The surface that the binder covers lies along neighbouring helices of the target, a four helix bundle protein. It mixes nonpolar side chains, among them methionine, valine, proline and alanine, with polar and charged ones such as asparagine, serine, lysine and glutamate.

Target sequence: MHKVEDLKIWNKAMNLTKQIYLLATKLPLEERFGLASQIKRCAVSIPSNIAEGAGRNSKKEFKHFLGIANGSSYELHTQLTLLIDLNLISENKIKPIKELCVEIQKMNYSLQKSLVNKELNTQY

The binder is a helical minibinder of 64 residues, and its starting sequence is: SEEEFEVLKEFLREAINTLKKRKGLDLEQAKKFVESFVKNDKEFTEELGERLKKAAEEIYKEAQ

Folding the sequences together gives this model.
């Protein structure tokens, strides 16, 4: 709970967010307040909600915030797909970032499932 | 590059603010995160890495 930096999912989400910030620099200037801003805000939401959930003293609350983080991860995945479909960034650059996003989704699902079945501290 | 540095500095600011907002800022935790982040990215030049560490210390002071 009080050691969010020890959570593997949080660390991966922070790495994902870093990669999104770097990716956004490759978008055209006209997207600065559009897609570039949107993907950065969406990416930041993922580790922010994981950290908020981890700071709560309740399995129910942690699961709730993990759900919010997971929703943001699917929104980001959609935005990354849109960048490819609009020919704004190549698929080769986006593919590893989408894979990291999917990895985080899988970890989020497993963590949520464990919170239903076990005590709060088992999966940290 | 200067553009890359500014983007990464902005990311570090947001990360530190997120930690402060959600759990309160622990200087040791934030320093450990930045050090790990810089070392795990083998594509960073030594110059960029040192600039990011310096910027992170400034951001820590602002967050205090």
């Amino acid at each position: 709970m009080h050691k969010v930096e020890d959570l593997k999912i949080w660390n991966k989400a922070m790495n994902l967010t870093k990669q999104i910030y770097l990716l956004a620099t490759k978008l055209p200037l006209e997207e600065r307040f559009g897609l570039a801003s949107q993907i950065k805000r969406c990416a930041v939401s993922i580790p922010s909600n994981i950290a908020e959930g981890a700071g709560r003293n309740s399995k129910k609350e942690f699961k709730h915030f993990l759900g919010i983080a997971n929703g943001s991860s699917y929104e980001l995945h959609t935005q990354l797909t849109l960048l490819i479909d609009l020919n704004l960034i190549s698929e080769n650059k986006i593919k590893p970032i989408k894979e990291l996003c999917v990895e985080i989704q899988k970890m989020n699902y497993s963590l949520q499932k464990s919170l239903v079945n076990k005590e709060l501290n088992t999966q940290y | 590059s200067e553009e890359e540095f500014e983007v990464l500095k902005e990311f570090l600011r947001e990360a530190i603010n997120t930690l402060k907002k959600r759990k309160g800022l622990d200087l040791e935790q934030a320093k450990k995160f930045v050090e790990s982040f810089v070392k795990n990215d083998k594509e960073f030049t030594e110059e960029l890495g040192e600039r990011l560490k310096k910027a992170a210390e400034e951001i820590y002071k602002e967050a205090q």

All structures and binding outcomes here are computed, and none has been checked by experiment. Each variant is made from the best design so far and ranked against it, beginning with the starting design, which cannot be placed on the target with confidence.

Problem 1. Is the variant with Glu4Gln, Glu14Lys and Lys23Tyr predicted to bind the target less or more avidly than the starting design?

Solution. Less avidly, by prediction. All three changes lie in the binder's first helix, where they remove one negative charge, reverse another and replace a lysine with an aromatic ring. Neither design has a reliable position on the target, so contacts cannot explain the decline. The changes are dropped.

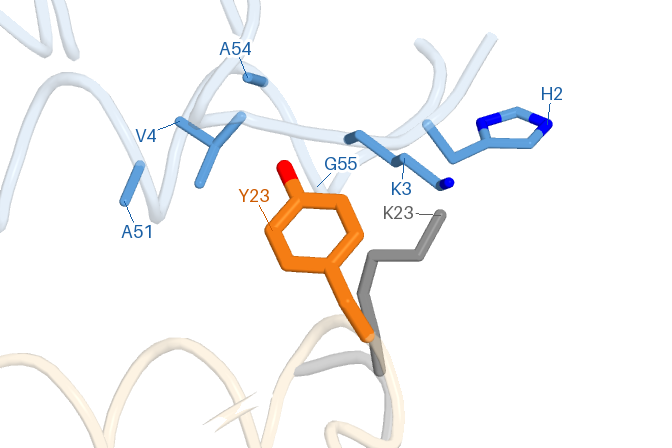
Lys23Tyr is shown with the old binder laid onto the new pose, the old side chain in gray, the new one in orange, and target residues including Val4, Ala51 and Gly55 in blue. Here and below, any dashes link polar atoms that lie close in one sampled model; the text follows the consensus of the predictions, so the two can differ.

Problem 2. Can you say whether Leu8Ile raises predicted binding?

Solution. It doesn't; predicted binding is about flat. This change in the first helix keeps the size and nonpolar character of the side chain and only moves its branch point. The binder's placement remains uncertain, and the starting design stays.

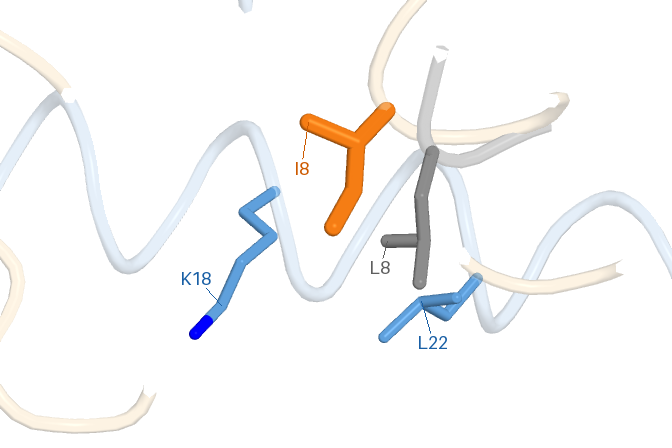
Leu8Ile is shown with target Lys18 and Leu22.

Problem 3. What is the impact of Glu10Val, Phe11Leu and Phe37Glu on predicted binding strength?

Solution. Predicted binding strength decreases. The binder loses an aromatic ring from each of its first two helices, while the first loses a negative charge and the second gains one. Less nonpolar bulk at positions 11 and 37 could matter, but without a trustworthy complex before or after, that is a guess. None of the changes is kept.

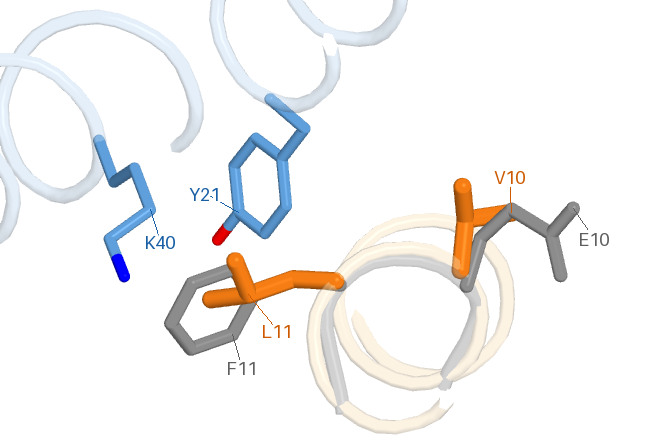
Phe11Leu and Glu10Val are shown with target Tyr21 and Lys40, the old binder laid onto the new pose.

Problem 4. In the computational model, do Lys23Ala, Asp26Thr and Phe33Met tighten or loosen the complex?

Solution. They tighten the modelled complex greatly, and the binder now takes a well-defined position. Its Ala23, in the first helix, rests against target Met1 and Ala51, and its Met33, in the second, meets target Met14. Thr26, in the loop between them, makes no lasting contact with the target.

Removing a long, charged lysine may let the first helix approach a nonpolar spot, and a flexible methionine may settle more easily than a rigid ring. Because the changes arrive together, none can take the credit alone. All three are carried forward.

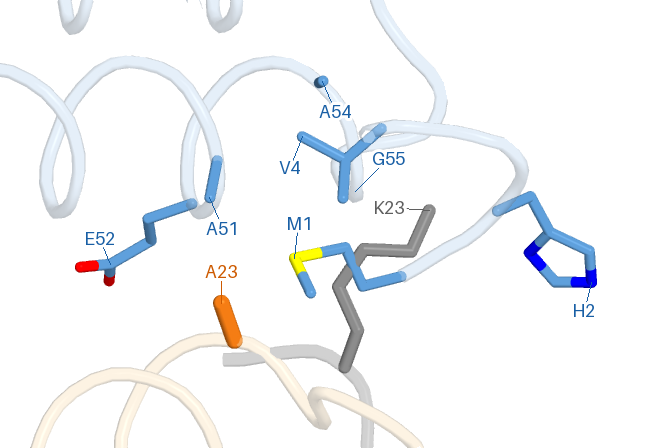
Lys23Ala is shown with target residues including Met1, Val4, Ala51 and Glu52.

Problem 5. Is Ala23Met expected to strengthen the binder's hold on the target?

Solution. Yes, it strengthens predicted binding. Where alanine touches target Met1 and Ala51, methionine lies against target Ala51 and Glu52. Its longer, uncharged side chain plausibly covers more of that helix.

Contacts also shift elsewhere. Binder Leu19 reaches target Ala51, and binder Ser36 meets target Glu5 and hydrogen bonds to its backbone. Meanwhile binder Leu8, Thr18 and Met33 lose touch with target Leu22, Val44 and Met14, respectively. The gain may therefore owe something to a reseating of the binder. Met23 is kept.

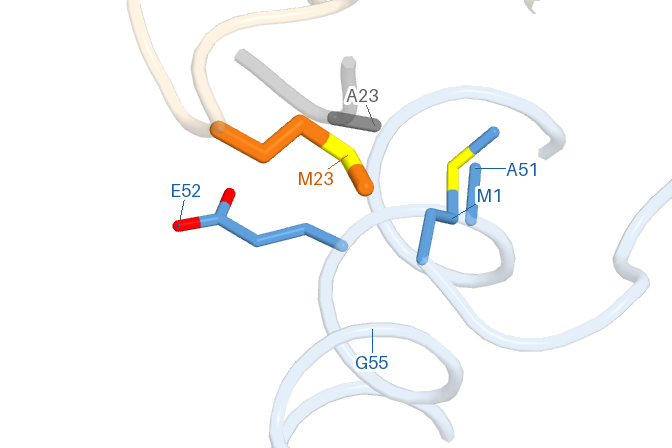
Ala23Met is shown with target Met1, Ala51, Glu52 and Gly55.

Problem 6. Should the Ala15Leu variant be considered a downgrade from the best design so far?

Solution. No, it is a large upgrade in predicted binding. Binder Ala15, in the first helix, only grazes target Val44 and Ser48. Leucine nestles against both and also reaches target Met14 and Pro47, spanning two helices of the target. It probably fills a mostly nonpolar hollow that a methyl group leaves open. Binder Met23 gives up its contact with target Ala51, but this variant becomes the best design so far.

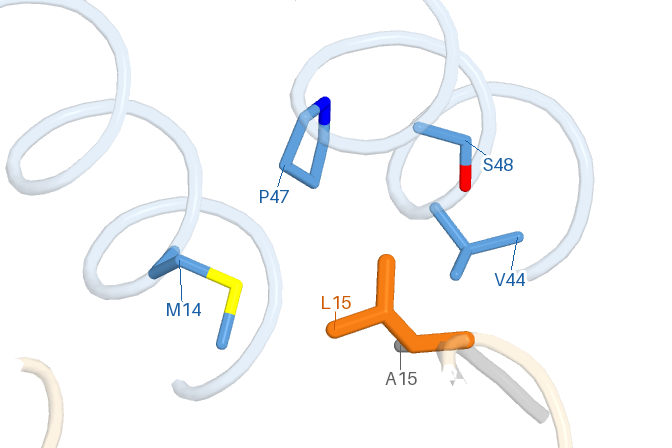
Ala15Leu is shown with target Met14, Val44, Pro47 and Ser48.

Problem 7. Is the Asn40Phe variant predicted to bind less or more avidly than the best design so far?

Solution. About equally avidly, in the model. Binder Asn40, at the end of the second helix, leans on target Asn11. Phenylalanine keeps that contact and adds target Lys12. These polar neighbours may offer a ring little opportunity for burial, which would explain why the extra contact brings no clear benefit. Asn40 stays.

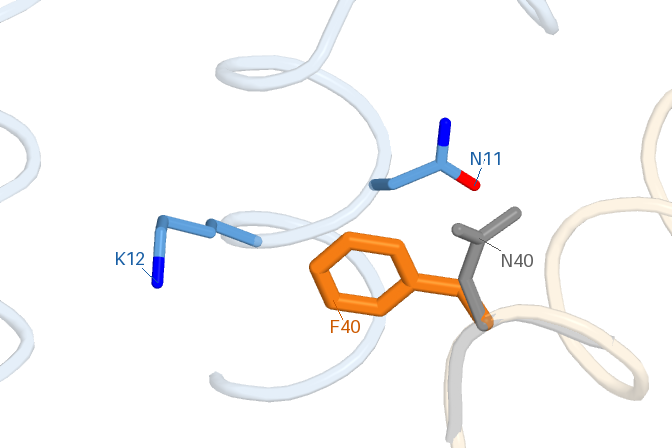
Asn40Phe is shown with target Asn11 and Lys12.

Problem 8. Can you say whether Leu19Tyr, Met33Tyr and Phe44Asp together raise predicted binding?

Solution. They don't; they lower predicted binding sharply. Beforehand, binder Leu19 in the first helix sits against target Ser48 and Ala51, binder Met33 against target Val4 and Trp10, and the binder's loop residue Phe44 against target Lys18. Afterwards the binder cannot be placed reliably.

The tyrosines may be too bulky for their sites. Aspartate could in principle pair with lysine, but it cannot cover the lysine's hydrocarbon stem as a ring does. The effects cannot be separated, and all three changes are dropped.

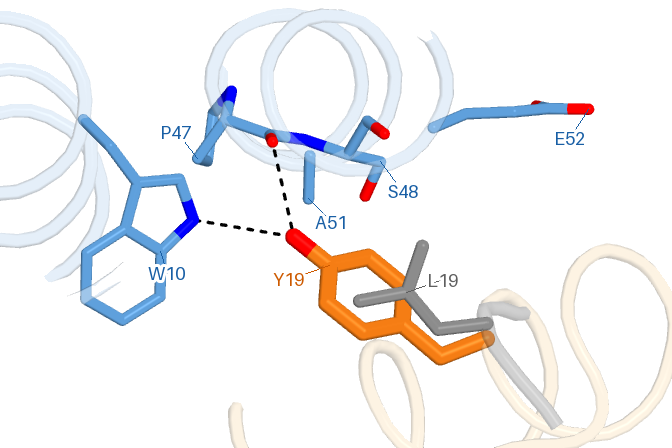
Leu19Tyr is shown with target Trp10, Pro47, Ser48, Ala51 and Glu52.

Problem 9. What impact does Asn40His have on predicted binding strength?

Solution. Predicted binding strength is essentially unaffected. Histidine touches target Asn11 just as asparagine does and finds no new partner. One polar side chain seems to serve as well as another here, and the change is not adopted.

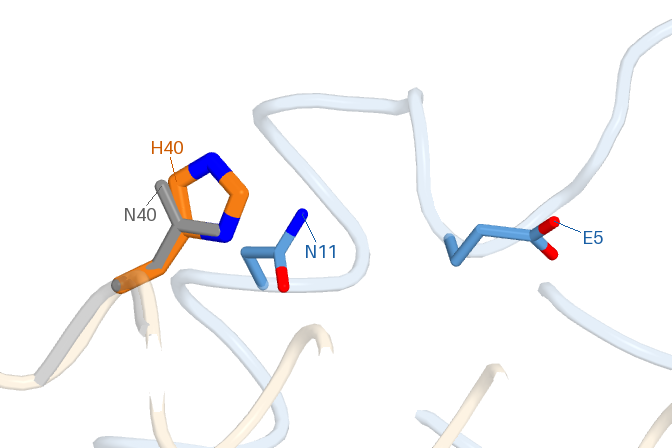
Asn40His is shown with target Glu5 and Asn11.

Problem 10. In the model, do Leu19Phe, Asp41Asn and Glu43Ser tighten or loosen the complex?

Solution. They loosen the modelled complex considerably. In the loop after the binder's second helix, Asp41 and Glu43 both form salt bridges with target Lys18, and Asp41 also hydrogen bonds to target Asn15. After the changes, Asn41 offers only a hydrogen bond to that lysine, and Ser43 has no steady partner on the target.

Binder Phe19 meets target Ser48 and Ala51 as leucine does, yet binder Phe11 and Leu15 both lose target Val44, and Leu15 also loses target Ser48. New contacts from binder Met23 to target Ala51 and from binder Asn40 to target Asn11, the latter a hydrogen bond, do not compensate. Lost charge pairing and a ring that lifts the first helix are both plausible causes. None of the changes is kept.

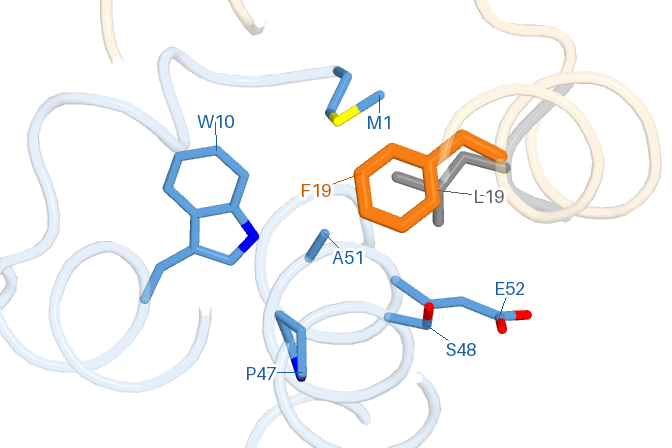
Leu19Phe is shown with target residues including Trp10, Pro47, Ser48 and Ala51.

Problem 11. Is Asn40Ser expected to strengthen the binder's hold on the target?

Solution. No, predicted binding stays roughly where it is. Serine remains against target Asn11 and adds a hydrogen bond to it, while binder Asp41 fits less closely against target Lys18. Hydrogen bonds near the surface compete with water and often yield little, which may be the case here. The binder retains Asn40.

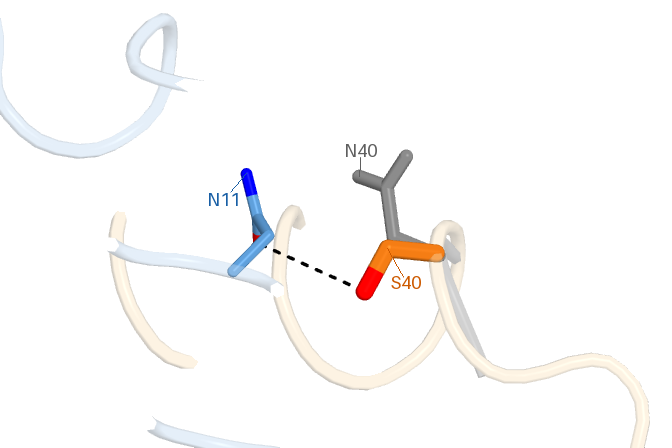
Asn40Ser is shown with target Asn11.

Problem 12. Should the variant with Phe11Leu alone be considered a downgrade from the best design so far?

Solution. No, it is essentially a lateral move in predicted binding. Binder Phe11, in the first helix, lies among target Met14, Thr17, Lys18, Tyr21 and Val44. Leucine keeps Thr17, Lys18 and Tyr21 but falls short of the others, and binder Lys32 parts from target Glu5. A smaller hydrophobic side chain apparently covers enough of this patch. With no clear gain, Phe11 stays.

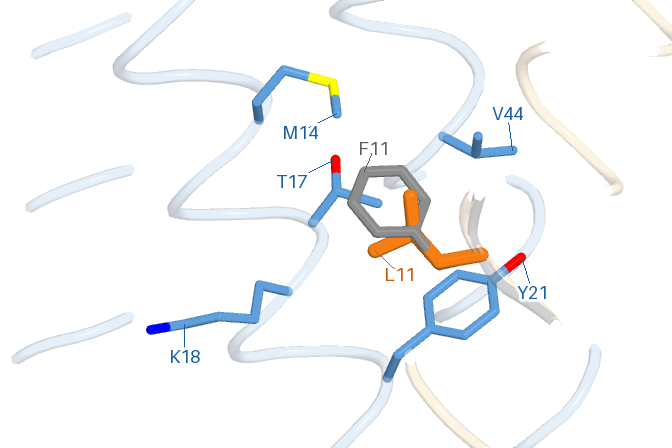
Phe11Leu is shown with target Met14, Thr17, Lys18, Tyr21 and Val44.

Problem 13. Is the Leu15Gln variant predicted to bind less or more avidly than the best design so far?

Solution. Far less avidly, by prediction. Glutamine still touches target Met14 and Pro47 and hydrogen bonds to target Ser48, but both it and binder Phe11 lose target Val44. Binder Lys32 also loses target Glu5.

The decline comes despite new hydrogen bonds from binder Arg22 and Asn40 to target Asn49 and Asn11, respectively, and renewed contact between binder Met23 and target Ala51. The likely cost is burying a polar amide in a largely nonpolar hollow. Leu15 stays.

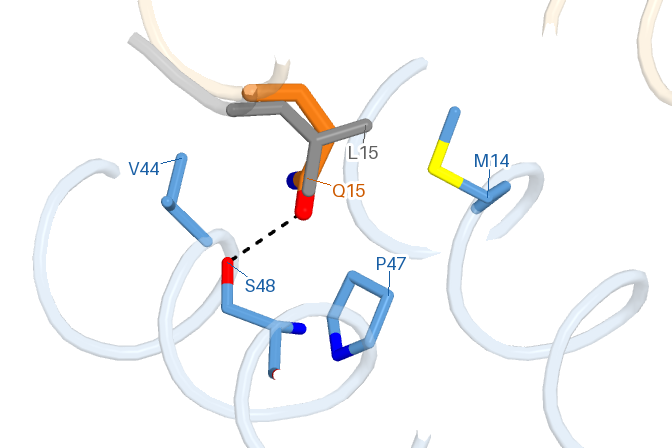
Leu15Gln is shown with target Met14, Val44, Pro47 and Ser48.

Problem 14. Can you say whether Thr18Ser raises predicted binding?

Solution. It doesn't; predicted binding is about level. Either side chain at this position in the first helix only brushes target Ser48, so threonine's extra methyl group probably contributes little. A hydrogen bond appears between binder Arg22 and target Asn49 without evident benefit. The change is left behind.

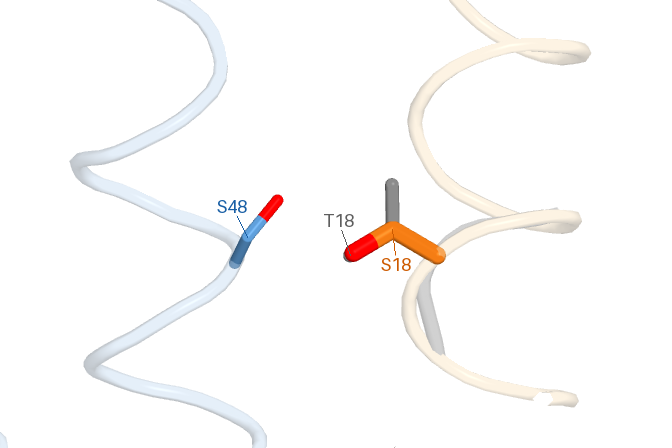
Thr18Ser is shown with target Ser48.

Problem 15. What is the impact of Phe11Asp on predicted binding strength?

Solution. Predicted binding strength decreases steeply. The ring that lies against target Met14, Thr17, Lys18, Tyr21 and Val44 gives way to a short, charged side chain, and the binder no longer has a dependable position. Since leucine is tolerated here, the site appears to need hydrophobic bulk more than aromaticity. Stripping water from a carboxylate is costly, probably even with target Lys18 nearby. Phe11 is retained.

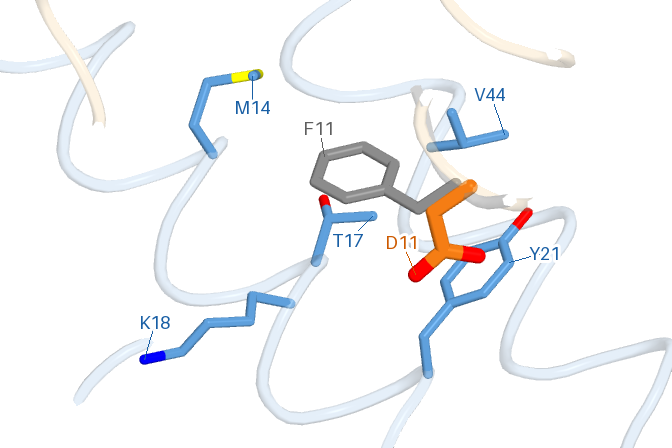
Phe11Asp is shown with target Met14, Thr17, Lys18, Tyr21 and Val44, the variant laid onto the earlier design's pose.

Problem 16. In the model, does Arg22His tighten or loosen the complex?

Solution. Neither; the modelled complex is about as tight as before. Binder Arg22, late in the first helix, rests on target Glu52, which histidine scarcely reaches. Binder Met23 meanwhile regains target Ala51. Either the two effects offset each other or the arginine contact matters little. The change is not adopted.

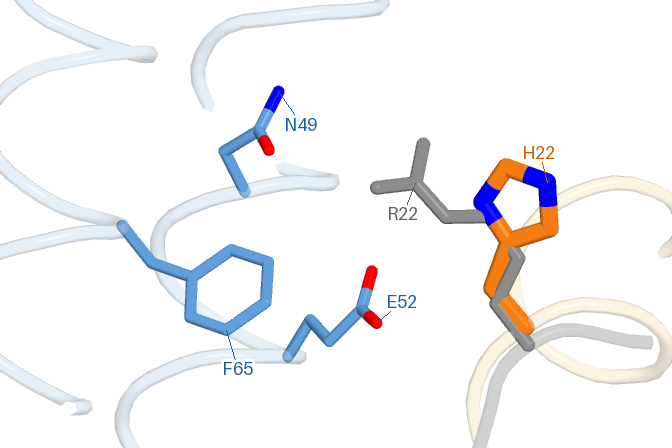
Arg22His is shown with target Asn49, Glu52 and Phe65.

The best design overall is that of Problem 6. It differs from the start by Ala15Leu, Lys23Met, Asp26Thr and Phe33Met, has a confidently modelled interface, and is predicted to bind far better.

Its sequence is: SEEEFEVLKEFLRELINTLKKRMGLTLEQAKKMVESFVKNDKEFTEELGERLKKAAEEIYKEAQ

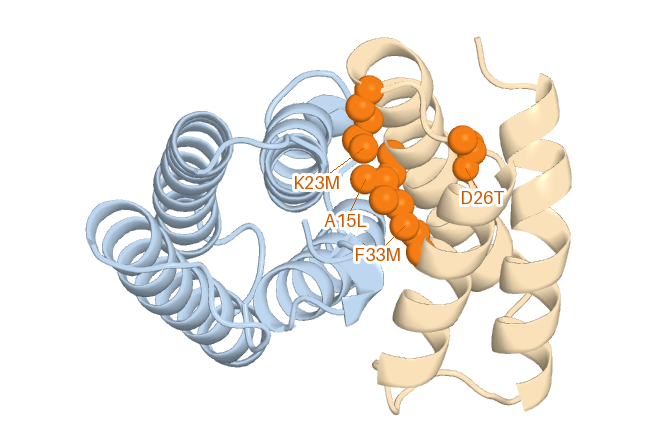
The whole final complex is shown with the target in pale blue, the binder in pale orange and the side chains that differ from the start as orange spheres.

For this target, the predictions favor a hydrophobic face on the binder's first helix. The clearest preference is for leucine at position 15, against target Met14, Val44, Pro47 and Ser48. Position 11 needs a sizeable nonpolar side chain, phenylalanine or leucine, beside target Tyr21, and at position 23 methionine does better than alanine. Binder positions 18, 22 and 40 tolerate the alternatives tried but gain nothing clear from them.

Other preferences are less certain because they rest on grouped changes: leucine at 19, methionine at 33, and a binder loop that surrounds target Lys18 with acidic side chains at 41 and 43 and phenylalanine at 44. The predictions suggest caution with aromatic rings at 19 and 33 and with neutralizing that acidic pair. Above all, they favor avoiding a charge like aspartate's at 11 and a very small or polar side chain at 15.